Sequence changes in a nanobody designed against a Nocardia DUF2945 protein

The target is a DUF2945 domain-containing protein from Nocardia, possibly a single domain of it: MFDKLAVGDSVAWWADSHGRGVEAHDPKAVLRSGRVVSVHHHPTEPNRVVACLVECRAPAAGVYIATIRPDQGHQPTVLTRADDH

The starting nanobody, numbered sequentially like the target and not by an antibody scheme, is: DVQLVESGGGVVQPGGSLRLSCVASGYTASIILMGWYRQAPGKEREKVAHILGRDNISYADSAKGRFTISRDESKNTVYLQMNSLRPEDTAAYYCRAIEFDYVTSYWGQGTLVTVSS

Here is the predicted structure of the unmutated complex.
């Protein structure tokens, strides 16, 4: 799913308390969500996404940036495409 | 804050069907997850099914093939159609919701499902 992410997309993913990607059924799973602000590709494989930066909001922390990565097990779901607005 | 009101629970015979409903209100952001959990006496609460976004649906193994989750996004209502009910499905069924950009889950008060002859 990473290769279909675009800036402005709203996404969600399941992570543990250390920020590693986990399955939705994992007892430690917490749902994270936010809006993609950048997509980063492998320097020599231009079709391979290696990270996305996601702008998130937490009640206590305010706005922050989360990094989601295939190699950390993140499996983002697109909630709303940028061009659906 | 989000309020969730479940309905549709009751007593049915084994092999019977029930349809649960949950209506959300009081939300200030998009509700990105709605789902059903259950807790039988003496057991931990467990997932039954959820919908993430428009069409990302997940079922527990115990529900697969027998239960169907669906959502009416225009009314922020989630349904659980439960078919082929068994005595082990006896539990309190709880609705869950999560708003965009928040980690906090909101829960309903539960609706009791009893499957017995």
């Amino acid at each position: 799913m990473f290769d279909k992410l675009a800036v402005g997309d709203s996404v969600a993913w399941w992570a543990d308390s250390h920020g590693r990607g986990v399955e939705a059924h994992d007892p430690k799973a917490v749902l994270r969500s936010g809006r993609v602000v950048s997509v980063h590709h492998h320097p020599t494989e231009p079709n391979r996404v290696v990270a996305c930066l996601v702008e998130c909001r937490a009640p206590a922390a305010g706005v922050y940036i989360a990094t989601i990565r295939p190699d950390q097990g993140h499996q983002p779901t697109v909630l709303t495409r940028a061009d659906d607005h | 804050d989000v309020q969730l009101v479940e309905s549709g629970g009751g007593v049915v015979q084994p092999g019977g069907s029930l349809r649960l409903s949950c209506v959300a209100s009081g939300y200030t952001a998009s509700i990105i997850l709605m789902g059903w959990y259950r807790q039988a006496p003496g057991k931990e609460r467990e997932k039954v099914a959820h919908i993430l976004g428009r069409d990302n649906i997940s079922y527990a193994d115990s529900a697969k093939g027998r239960f169907t989750i669906s959502r009416d996004e225009s009314k922020n209502t989630v349904y659980l159609q439960m078919n082929s009910l068994r005595p082990e499905d006896t539990a309190a069924y709880y609705c869950r919701a999560i708003e965009f950009d928040y980690v906090t889950s909101y829960w309903g008060q539960g609706t009791l499902v009893t499957v017995s002859s």

All structures and binding effects described here are computed predictions, and none has been measured.

What happens when the binder receives L33W/D101L? The variant ranks far lower than the starting design and has no reliable modelled position on the target. In the start, L33 of CDR1 lies against target W14 and L31, while D101 of CDR3 touches target R57 and hydrogen-bonds through its backbone to target S33. Tryptophan may be too bulky for the first site, and leucine removes a negative charge beside an arginine. Either substitution could be responsible.

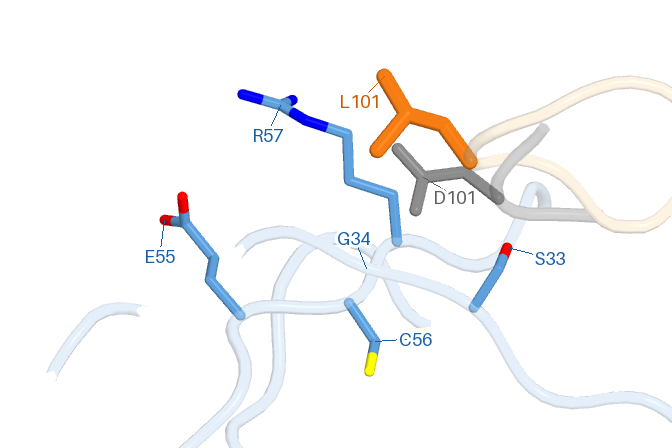
D101L is shown near target S33, C56 and R57, with the old side chain in gray, the new one in orange and the target's residues in blue. Throughout, dashed lines are the polar contacts of just the one model drawn; only those that persist from model to model count as bonds in the text.

How does I32H/R54K compare with the start? It underperforms badly in silico, and its placement becomes uncertain. The binder's I32, in CDR1, rests on target L31 and L79, whereas R54 in CDR2 has no lasting contact. A polar ring between two leucines seems a likelier problem than exchanging one positive side chain for another, though the step does not separate them.

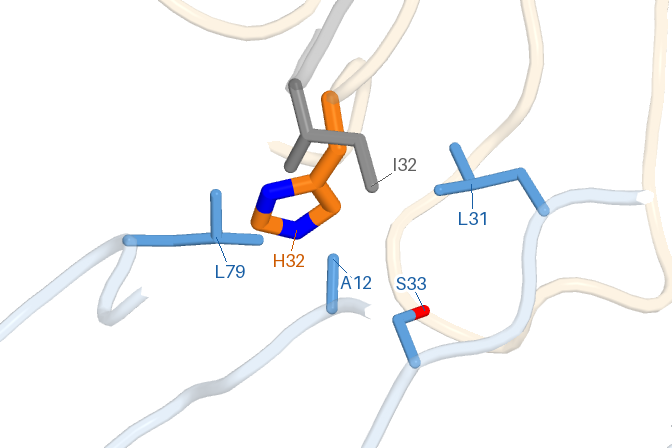
I32H is shown with target A12, L31, S33 and L79.

What is the effect of I32L/R96Q? Predicted affinity decreases sharply, and no dependable complex emerges. Leucine is as hydrophobic as I32 but branches farther from the backbone, which may spoil the fit against target L31 and L79. The binder's R96, at the base of CDR3, only grazes target W14, but it could also help to hold its loop in shape.

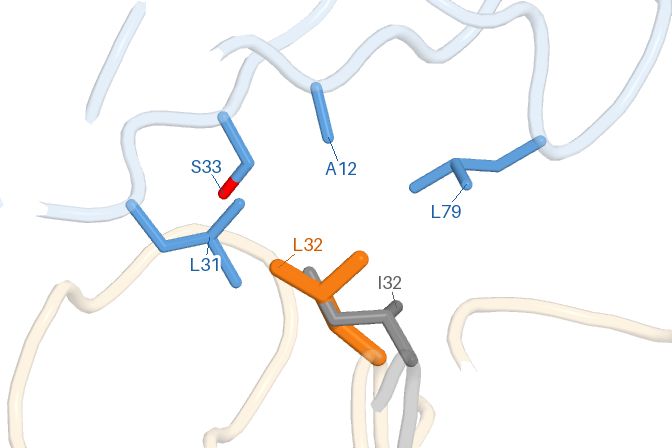
I32L is drawn beside target A12, L31, S33 and L79.

Where does N56D/V103G rank? It ranks higher than the start and becomes the parent sequence, the best design so far, on which the next substitutions are made. In CDR2, D56 touches and hydrogen-bonds to target T77 just as N56 did. In CDR3, glycine gives up the contacts of V103 with target V30 and R32.

The neighboring binder residues also rearrange. D101 now forms a salt bridge with target R57 in place of simple packing, the backbone hydrogen bond to target S33 passes from D101 to F100, and Y102 reaches target A58. A flexible glycine may let the loop settle differently, but the gain cannot be assigned to one substitution.

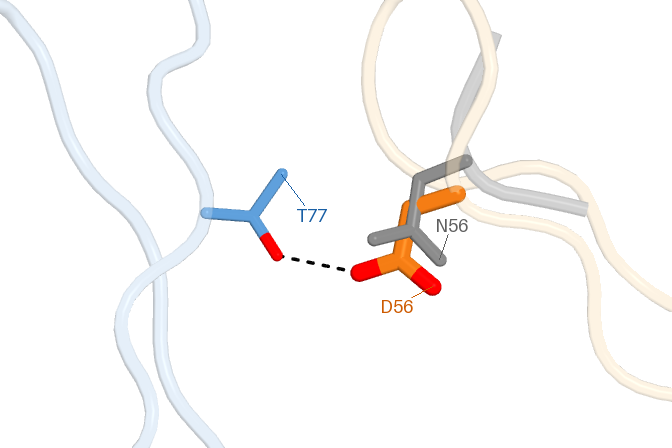
N56D is shown next to target T77.

What follows from F100Y/D101N in CDR3? The modelled interaction gets much weaker, with no trustworthy binding geometry. In the parent sequence, F100 covers target S10, S33, G34 and L79, where an added hydroxyl may find no room. Asparagine keeps roughly the shape of D101 but lacks the charge needed for the salt bridge to target R57.

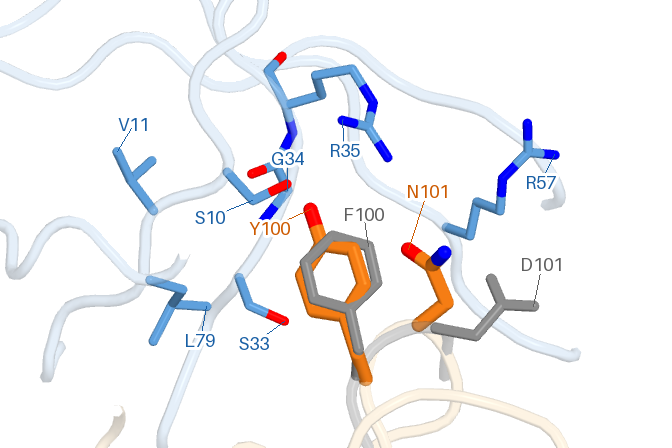
F100Y/D101N is laid onto the earlier design's pose, with target S10, S33, G34, R57 and L79.

How does the binder fare with L33N/L52V? It is far inferior by the score and cannot be placed with confidence. L52, in CDR2, spans target A12, L31, T77 and L79, and the shorter valine may leave a gap there. Asparagine meanwhile puts a polar amide where L33 met target W14 and L31. Both changes plausibly erode the same hydrophobic contact.

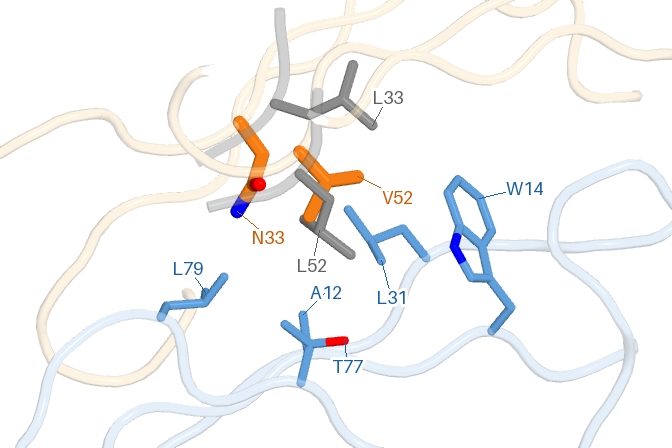
L33N/L52V is shown with target A12, W14, L31, T77 and L79.

What does G53P/Y102R do? This pair ranks far below the parent sequence, leaving the bound arrangement unresolved. The binder's Y102 lies along target R57, A58 and P59, so an arginine here would bring like charges together. G53 only brushes target L79, but proline allows far fewer backbone angles than glycine and could distort CDR2 right beside L52.

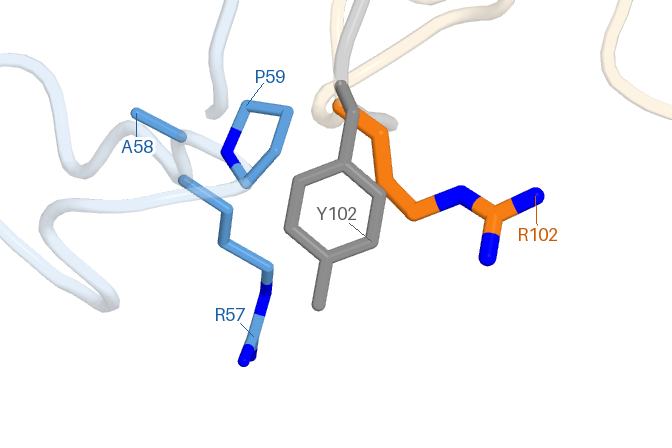
Y102R is drawn with target R57, A58 and P59.

How does I32L/L52D perform? It underperforms the parent sequence by a wide margin in silico, and no convincing complex is predicted. Both original binder residues touch target L31 and L79. Aspartate at 52 would press a charge against those leucines, which is usually costly because it must shed water. I32L has now appeared in two much poorer variants, but never alone.

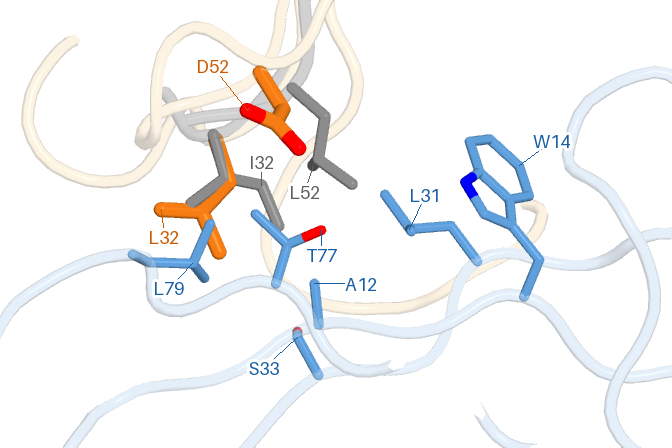
I32L/L52D is superimposed on the earlier design's pose, with target A12, L31, T77 and L79.

What is the result of I32P/D56N? Predicted affinity falls steeply, and the binder's position becomes uncertain. D56N merely restores the asparagine that hydrogen-bonded to target T77 in the starting design. Suspicion therefore rests more on proline, which removes a backbone NH in CDR1 and reshapes the side chain that met target L31 and L79.

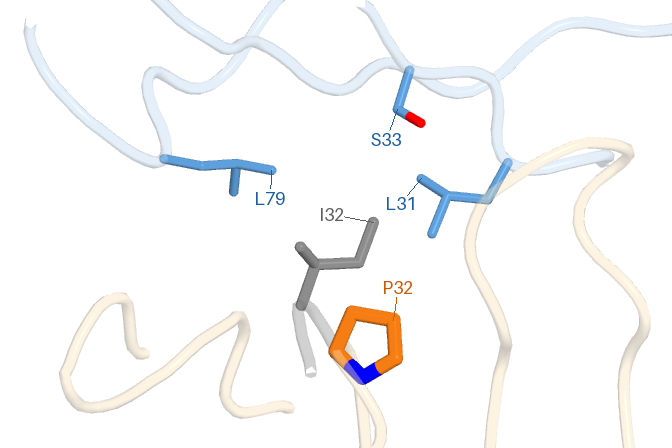
I32P is shown near target L31, S33 and L79.

What comes of L33W/L52F? The modelled interaction becomes much weaker and has no well-defined geometry. The two binder leucines sit on adjoining parts of the target, L33 at W14, L52 at A12, T77 and L79, and both at L31. Aromatic rings preserve the hydrophobic character but add rigid bulk, so the result suggests that shape matters here as well as chemistry.

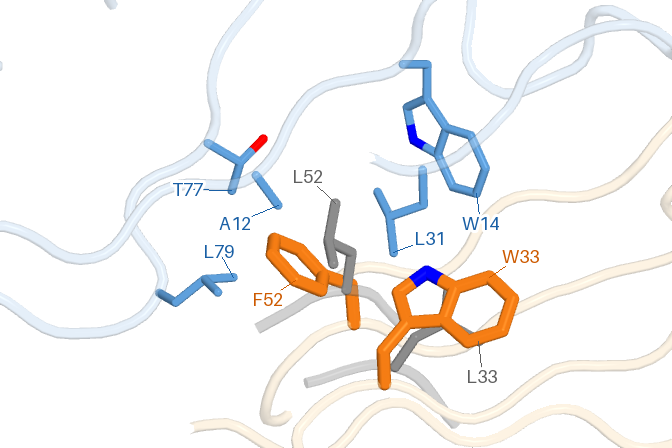
L33W/L52F is drawn against target A12, W14, L31, T77 and L79.

How does S30N/Y102I compare with the parent sequence? It outperforms it in silico, and both substitutions are carried forward along with N56D/V103G. Binder position 30, in CDR1, makes no persistent contact as either serine or asparagine. I102 keeps the contacts of Y102 with target R57 and P59 but loses the one with A58.

The gains appear elsewhere. The binder's D101 adds a hydrogen bond to the backbone of target R57 and takes back the S33 bond from F100, while framework K47 hydrogen-bonds to the backbone of target A24. The smaller residue at 102 may let D101 sit closer, although a contribution from N30 cannot be excluded.

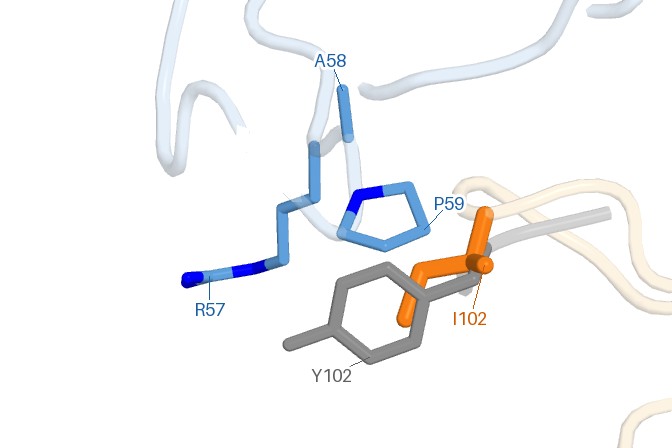
Y102I is shown with target R57, A58 and P59.

What happens with I32P/Y59S? The variant is far inferior to the new parent sequence by the score, with no reliable placement. The binder's Y59, in CDR2, hydrogen-bonds to target H25 through its backbone, which serine could in principle also do. Proline again replaces the isoleucine on target L31 and L79 and is the more obvious suspect, though the tyrosine ring may have a structural role.

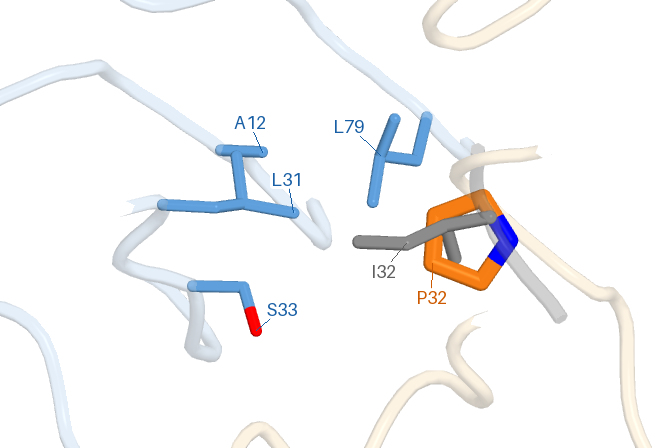
I32P is drawn among target A12, L31, S33 and L79.

Where does L52W/F100S rank? It ranks far lower, and the prediction does not settle on a credible complex. Tryptophan may crowd the space that binder L52 fills between target A12, L31, T77 and L79. Serine removes the ring that F100 lays over target S10, S33, G34 and L79. Extra bulk at one site is unlikely to make up for a gap at another.

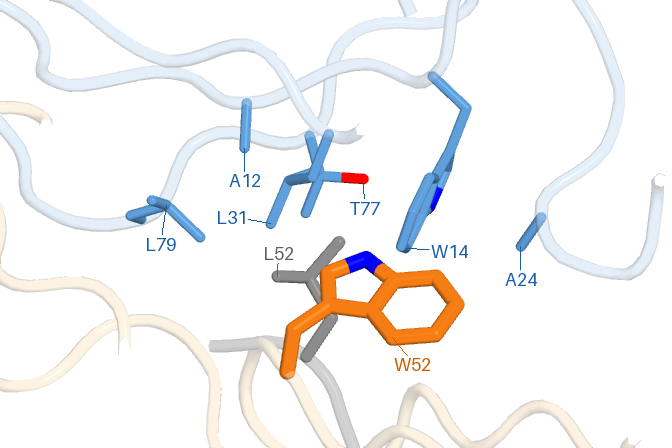
L52W is shown with target A12, W14, L31, T77 and L79.

What is the effect of D56L/F100Y? Predicted affinity decreases greatly, and the binding geometry is left in doubt. A leucine side chain cannot hydrogen-bond to target T77 as binder D56 does. F100Y again adds a hydroxyl to the ring lying over target S10 and G34. Its presence in a second much poorer variant hints at a tight fit, without proving it.

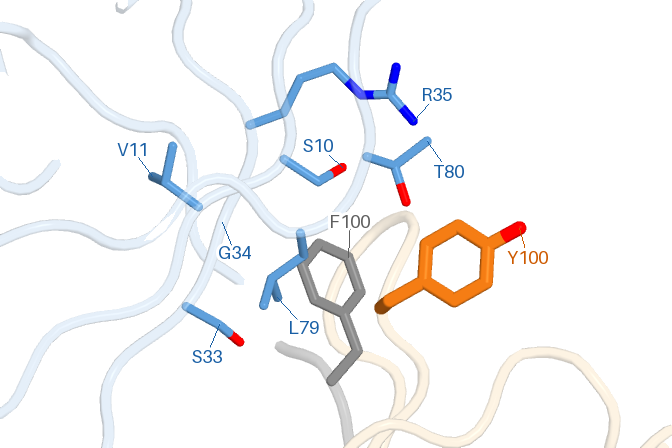
F100Y is drawn near target S10, S33, G34, R35 and L79.

How does I98R/D101Q fare? The modelled interaction gets far weaker, and the binder has no dependable position. I98 in CDR3 rests on target L31, an unpromising partner for a charged arginine. D101 touches target C56 and R57, hydrogen-bonds to S33 and R57, and forms the salt bridge with R57. Glutamine is longer and neutral, so it cannot supply that charge pairing.

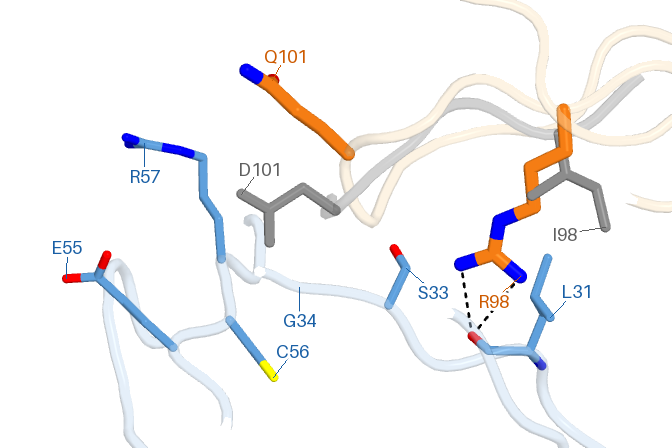
I98R/D101Q is shown with target L31, S33, C56 and R57.

What does D101E/I102Y do? It ranks about level with the parent sequence, which is retained. E101 keeps the salt bridge to target R57 but loses the contact with C56 and the hydrogen bond to the R57 backbone. The bond to target S33 shifts to binder F100, and Y102 regains the contact with target A58. Of the replacements tried at 101, only glutamate keeps the charge and only its variant holds its rank. This suggests that charge matters more than length, although the others all came with different companion substitutions.

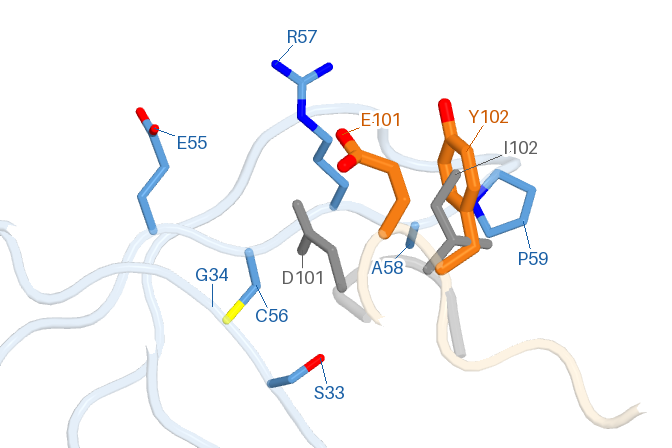
D101E/I102Y is drawn with target S33, C56, R57, A58 and P59.

The best design overall carries S30N/N56D/Y102I/V103G. It ranks far higher than the start, and its predicted interface is moderately confident. Its sequence is: DVQLVESGGGVVQPGGSLRLSCVASGYTANIILMGWYRQAPGKEREKVAHILGRDDISYADSAKGRFTISRDESKNTVYLQMNSLRPEDTAAYYCRAIEFDIGTSYWGQGTLVTVSS

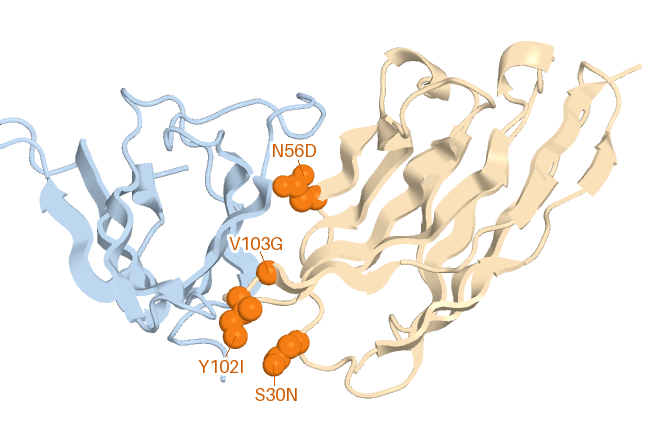
The final complex is shown with the target in pale blue, the binder in pale orange and the side chains that differ from the start as orange spheres.

The predictions favor a closely fitted hydrophobic center over the target's strands at A12, W14, L31 and L79. The binder supplies it with isoleucine at 32 and 98, leucine at 33 and 52, and phenylalanine at 100, with H50 also resting on target W14. Every variant that alters one of those five hydrophobic residues ranks far lower, even when the change is conservative. Since all substitutions come in pairs, the need for each individual residue remains an inference.

Around that center, the predictions favor an acidic side chain at binder position 101 to pair with target R57, and a hydrogen-bonding aspartate or asparagine at 56 for target T77. Isoleucine or tyrosine suits 102, beside target R57 and P59, and glycine is compatible with 103. On another edge, binder K47, S58 and Y59 hydrogen-bond to the target loop at A24 and H25. The changes to avoid, on this computed evidence, are polar, charged or resized side chains in the hydrophobic center, proline at 32 or 53, a neutral residue at 101 and a positive charge at 102.